Replacements in a minibinder against a universal stress protein

The starting design is a 74-residue minibinder that lays two helices against a universal stress protein from Rufibacter. All structures and binding outcomes here are computed, not measured.

Target: MTHVLLPSNFQEDSFASLVELTETFSGLPLKVVLFHALEIPTSITELLMLPREGGWEELAPKGFAQKCQRLVQELGQIQELTHTVFYGNTQRAFTNFLKAHRIDFMAVPKGFCFQALSTRSQNPLPFLEKAVLPLVTISPGEPQLAQAFA

Starting design: MSEENFTPEERRLLEEANRLKPEARKALVEFRHIMRDPGASEEEIKAASAAFTELNEKADGLRAERRAIRRANQ

This is the structural model for those sequences.
Amino acid sequence: MTHVLLPSNFQEDSFASLVELTETFSGLPLKVVLFHALEIPTSITELLMLPREGGWEELAPKGFAQKCQRLVQELGQIQELTHTVFYGNTQRAFTNFLKAHRIDFMAVPKGFCFQALSTRSQNPLPFLEKAVLPLVTISPGEPQLAQAFA
Amino acid sequence: MSEENFTPEERRLLEEANRLKPEARKALVEFRHIMRDPGASEEEIKAASAAFTELNEKADGLRAERRAIRRANQ
Repeated sequence: MTHVLLPSNFQEDSFASLVELTETFSGLPLKVVLFHALEIPTSITELLMLPREGGWEELAPKGFAQKCQRLVQELGQIQELTHTVFYGNTQRAFTNFLKAHRIDFMAVPKGFCFQALSTRSQNPLPFLEKAVLPLVTISPGEPQLAQAFA
Repeated sequence: MSEENFTPEERRLLEEANRLKPEARKALVEFRHIMRDPGASEEEIKAASAAFTELNEKADGLRAERRAIRRANQ
């Protein structure tokens, strides 16, 4: 079982990238983690004022989790697909995040454009580029198949 | 995924990209072994990572070229 990490803005373009990932690594069972990077506030007052309920789950559009589940059902090669957030301000925190998720390699779609989902969103690319794990670039998937999951 | 209408050139590009898949998988397995070796040097780790990423970049480029040919022929 191979664990793959991809950055995501939790939008529909993430699904086209996953289809291409399965074509690139056909025959290799995958567990895929989509992540969005959030900085941690350094002020205790700011931390205490944050909403305590479902913080990162509210970043994804309604129905995103259901579309992920449908993709796993349709693409048997993806054994598990999760979406999560990386809360961290340092490369060491990102290294720990990678270890916690047992990531074997990372992938980034060509032309990936970071889009903030909150005031705390941060560009994940510097973390990916500085990590020890392999970072592969994948082309966009076929538009017709991506639309089937929209 | 429908492949029945690929031109001969599109088929050759896809076949070459598919030929690279076992090599890339072997490179990933080798990288995992090197990462688990406490004696592996930073240079060995970087070389094993590059072997995997370069094979994937080549395969991805071939598939992208196939898609570009497809768009030009539509």

Binder L28, F31, M35 and F52 cover a hydrophobic patch formed by target F25, F105, V132, L133, P134 and V136. Beyond it, binder R32 pairs with target D104, while binder R63 and R67 pair with target E20.

Binder R67, on the second helix, forms a salt bridge with target E20. Is the R67N variant predicted to retain, exceed or fall short of the starting design's binding?

Result: It falls far short. N67 finds no steady partner, and binder R63 stops packing against target T24. Asparagine is probably too short to replace the lost bridge with another contact.

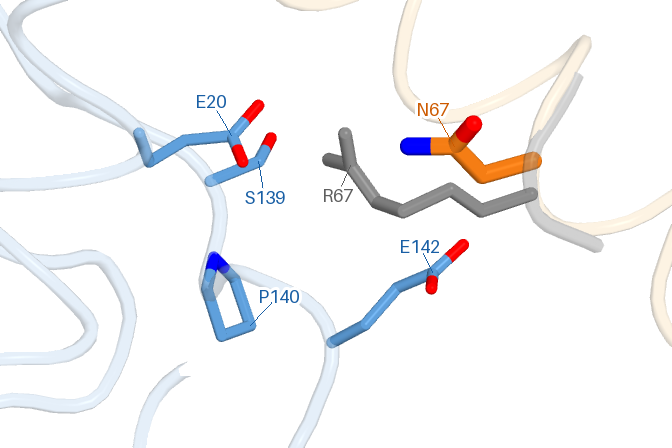
R67N near target E20, S139, P140 and E142, with the old side chain gray, the new one orange and target residues blue. The close-ups each come from a single predicted structure, whose polar contacts are dashed; the text goes by what most predictions agree on, which may be fewer bonds.

Binder M35 rests on target V132, while binder R63 pairs with target E20 and both packs against and hydrogen-bonds to T24. What is the expected affinity change for the M35Y, R63K variant?

Result: An increase, making this the running best. Y35 covers target V132 and L133, while K63 keeps only the salt bridge. The ring's broader coverage may explain the gain, but neither replacement is tested alone.

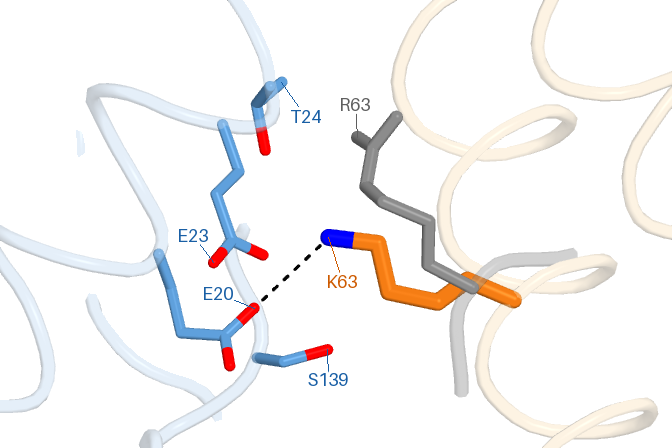
R63K beside target E20, E23, T24 and S139.

Binder F31, on the first helix, lies against target L133 and P134. In predicted binding, is the F31R variant an improvement or a regression over the running best?

Result: A large regression. R31 holds no steady contact, and the binder sits differently. A charged side chain probably suits this nonpolar surface poorly.

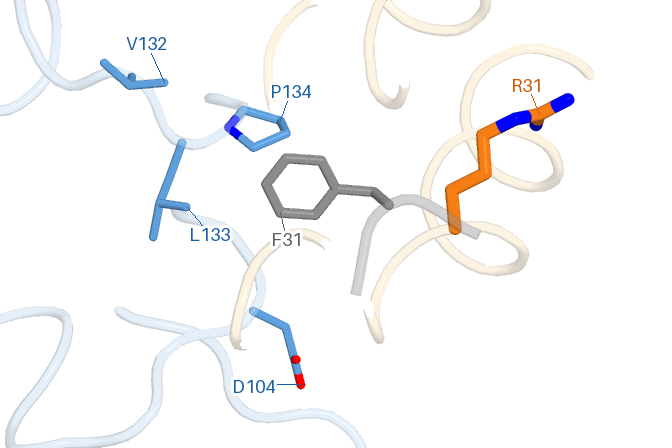
F31R beside target D104, V132, L133 and P134.

Binder T53, on the second helix, touches target P134. Does the T53V variant retain, exceed or fall short of the running best's modelled binding?

Result: It roughly retains it, and T53 stays. V53 touches the same proline, and binder K63 gains a hydrogen bond to target T24. Valine resembles threonine in shape, suggesting that the hydroxyl matters little.

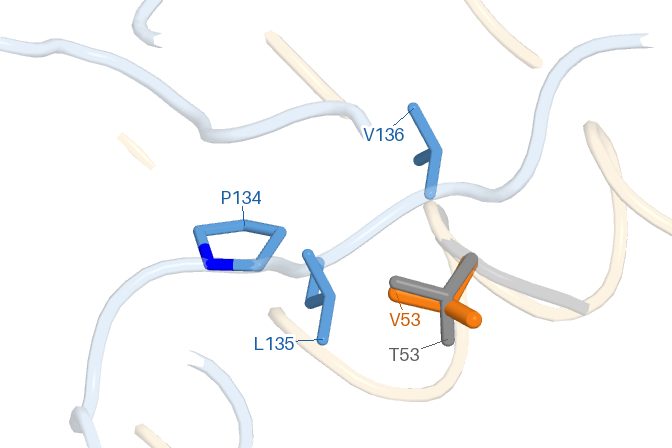
T53V beside target P134, L135 and V136.

What is the expected affinity change for the F31M variant, which replaces the ring lying on target L133 and P134?

Result: A large decrease. The binder cannot be placed with confidence. Methionine is nonpolar but flexible, so the site may need the flat, rigid shape of phenylalanine.

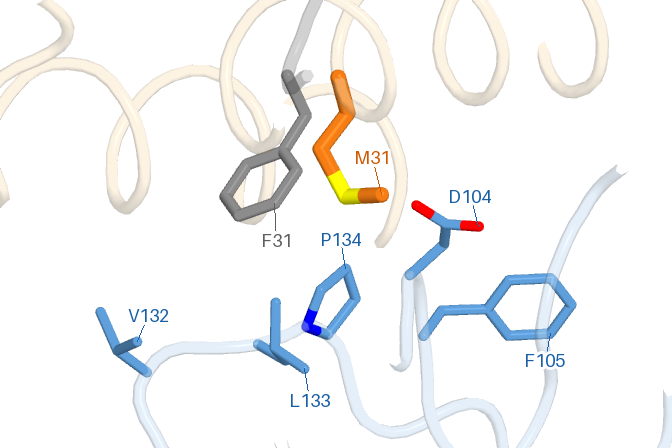
F31M beside target D104, F105, V132, L133 and P134.

On the first helix, binder L28 meets target F105, and binder Y35 covers target V132 and L133. Is the L28Y, Y35K variant a predicted improvement or regression in binding?

Result: A large regression, with no reliable placement of the binder. Tyrosine may crowd position 28, or lysine may suit the nonpolar patch poorly; the effects cannot be separated.

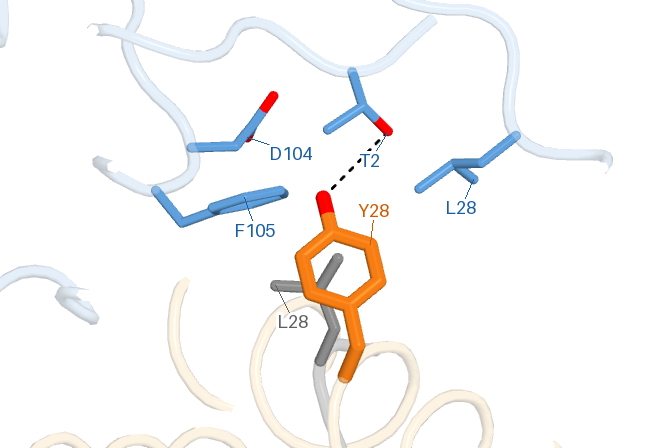
L28Y beside target T2, L28, D104 and F105.

Binder I45, on the second helix, only grazes target V132. Is the I45H variant computed to retain, exceed or fall short of the running best's binding?

Result: It falls far short, and the bound arrangement is uncertain. So slight a contact does not explain this. Isoleucine may help hold the binder's own helices together.

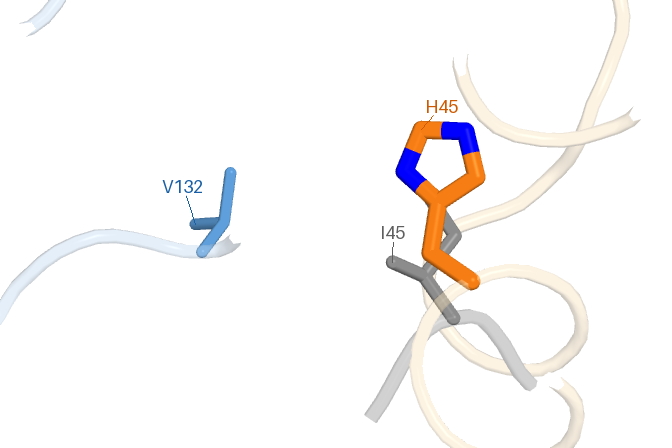
I45H beside target V132.

Binder K21 hydrogen-bonds to the backbone of target E23, and binder F52 sits among target F25, F105, P134 and V136. What affinity change is expected for the K21Q, F52L variant?

Result: A large decrease. Q21 keeps the backbone bond, but L52 misses target F105. Binder N56 leaves target F25, and new hydrogen bonds to target T137 and T24 do not compensate. Leucine probably underfills the site, though losing the lysine's charge may also matter.

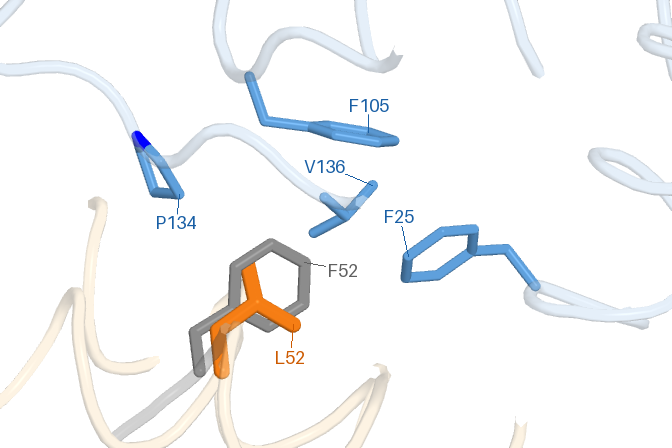
F52L among target F25, F105, P134 and V136.

In predicted binding, is the Y35Q variant, which replaces the ring covering target V132 and L133, an improvement or a regression?

Result: A large regression. Q35 merely brushes target L133. Methionine and tyrosine both pack here, so the position appears to need more nonpolar surface than glutamine offers.

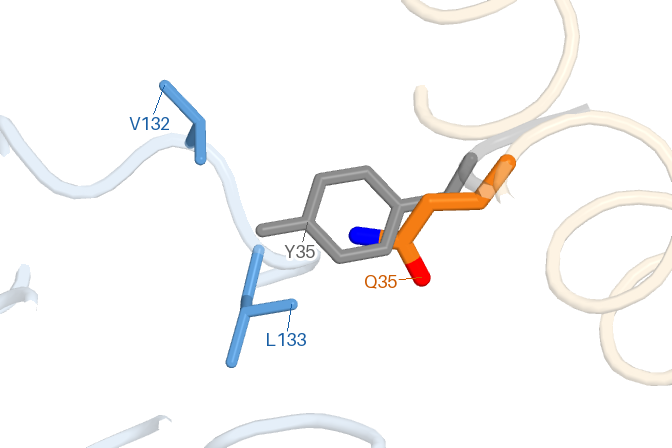
Y35Q beside target V132 and L133.

Binder A64, on the second helix, has no lasting contact with the target. Does the A64V variant retain, exceed or fall short of the running best's predicted binding?

Result: It exceeds it and becomes the running best. V64 only skims target S139, but binder K63 gains a hydrogen bond to target T24, and binder R67 gains one to the backbone of target S139. Binder D60 also comes near the like-charged target E20. Valine may act indirectly, by settling its neighbors against the target.

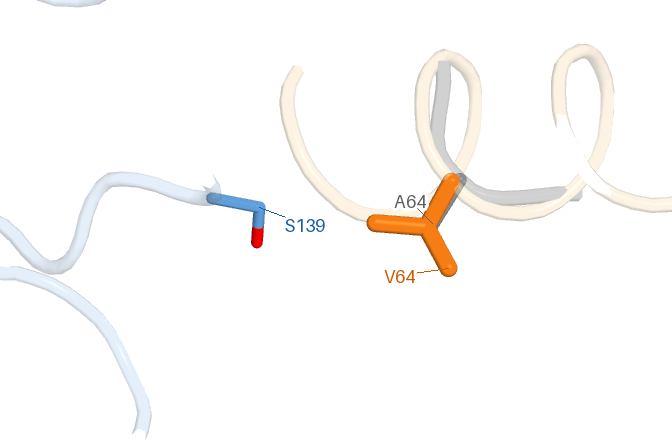
A64V beside target S139.

Binder R67 now engages both target E20 and the backbone of S139. What is the expected affinity change for the R67M variant?

Result: None to speak of, so R67 stays. M67 lies against target G141 and E142, binder K63 trades its bond to target T24 for one to the S139 backbone, and binder D60 is no longer near target E20. New contacts and less repulsion may offset the lost bridge.

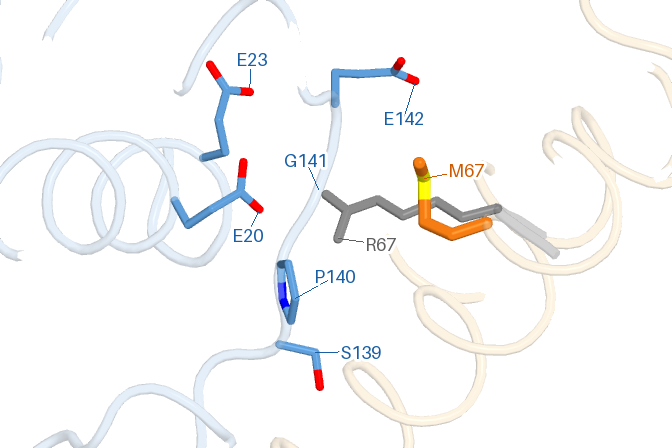
R67M near target E20, S139, G141 and E142.

Binder R32, within the first helix, packs against target D104 and forms a salt bridge with it. Is the R32P variant an improvement or a regression in modelled binding?

Result: A large regression, and no dependable complex emerges. Proline removes the charge and probably distorts the helix, so the bridge's own contribution remains unclear.

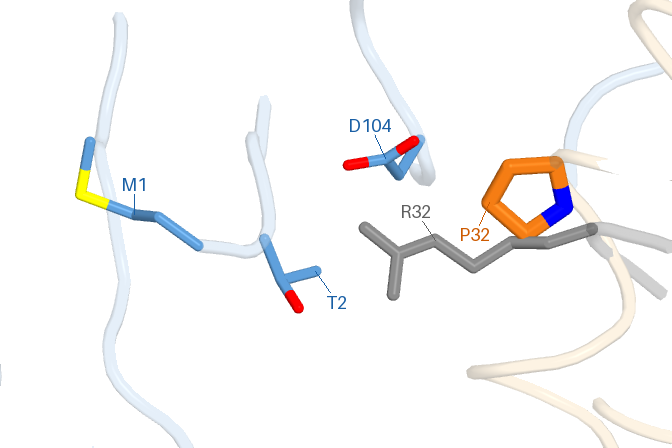
R32P beside target M1, T2 and D104.

Binder D60 and R67 both hydrogen-bond to target S139; the first lies near target E20 and the second pairs with it. Is the D60S, R67F variant predicted to retain, exceed or fall short of the running best's binding?

Result: It falls far short. S60 keeps a bond to target S139 but loses the one to its backbone, and F67 rests on target G141 and E142. Binder K63 gains a bridge to target E23 and lets go of T24. The lost polar contacts may outweigh the relief from repulsion, though neither replacement can be blamed alone.

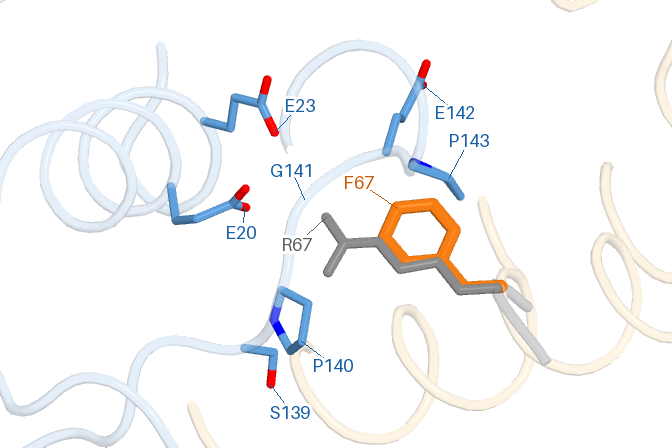
R67F near target E20, E23, S139, G141 and E142.

Binder S49 lightly touches target V132, L133 and P134, while binder R67 holds target E20 and S139. What affinity change is expected for the S49W, R67Y variant?

Result: A large decrease. W49 presses on target F105, P134 and V136, and Y67 on target E142. The binder shifts, losing its bridge from R32 to target D104 and the contact of its F31 with target L133. Bulky tryptophan may push it out of register, although tyrosine could contribute.

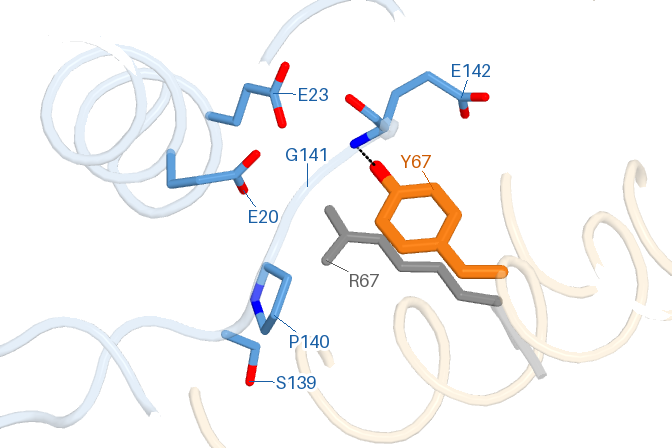
R67Y near target E20, S139, G141 and E142.

Binder F52 spans target F25, F105, P134 and V136, and binder R67 reaches target E20 and S139. In computed binding, is the F52L, R67Q variant an improvement or a regression?

Result: A regression. L52 again misses target F105, and Q67 bonds only to the backbone of target P140. Both variants containing L52 do worse, which suggests that the ring matters, though neither isolates it.

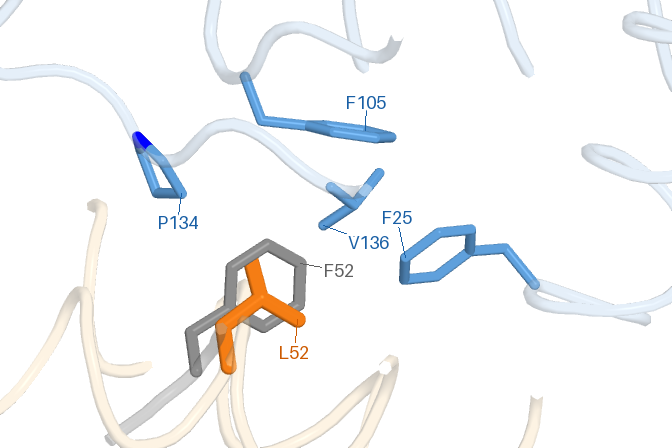
F52L beside target F25, F105, P134 and V136.

Binder F31 rests on target L133 and P134, a stretch that binder S49 just reaches. Does the F31V, S49M variant retain, exceed or fall short of the running best's predicted binding?

Result: It falls short. V31 meets target F105 and P134, and M49 also meets that proline. The binder shifts, parting its R32 from the bridge with target D104 and its F52 from target F25. This fits a need for the ring at position 31, but the larger residue at 49 may share responsibility.

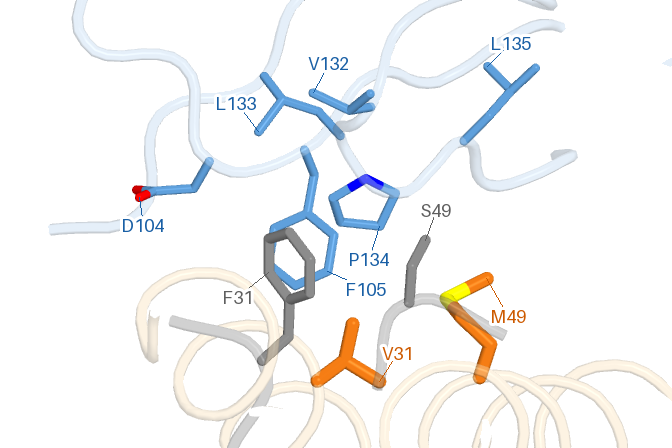
F31V and S49M beside target D104, F105 and V132 through L135.

The best design overall carries M35Y, R63K and A64V, and it is predicted to bind far better than the starting design, with a confidently modelled interface.

Final design: MSEENFTPEERRLLEEANRLKPEARKALVEFRHIYRDPGASEEEIKAASAAFTELNEKADGLKVERRAIRRANQ

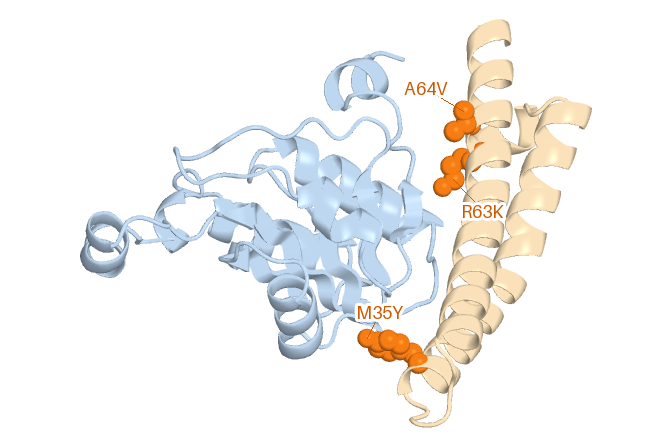
The final complex, with the target pale blue, the binder pale orange and side chains that differ from the start as orange spheres.

The predictions favor a binder that covers the target's hydrophobic patch with aromatic rings at binder positions 31, 35 and 52, supported by its L28 and I45. The evidence is most direct for F31 and Y35, and less so for L28 and F52, which change only alongside other residues. Position 53 accepts threonine or valine.

Around that core, the favored design places binder R32 against target D104, binder D60 against target S139, and binder K63 and R67 against target E20, with valine at binder position 64. Position 67 also tolerates methionine, whereas a short side chain that reaches nothing fares badly. The predictions argue against charged or polar replacements on the hydrophobic face, proline within the first helix and, more tentatively, extra bulk at binder position 49.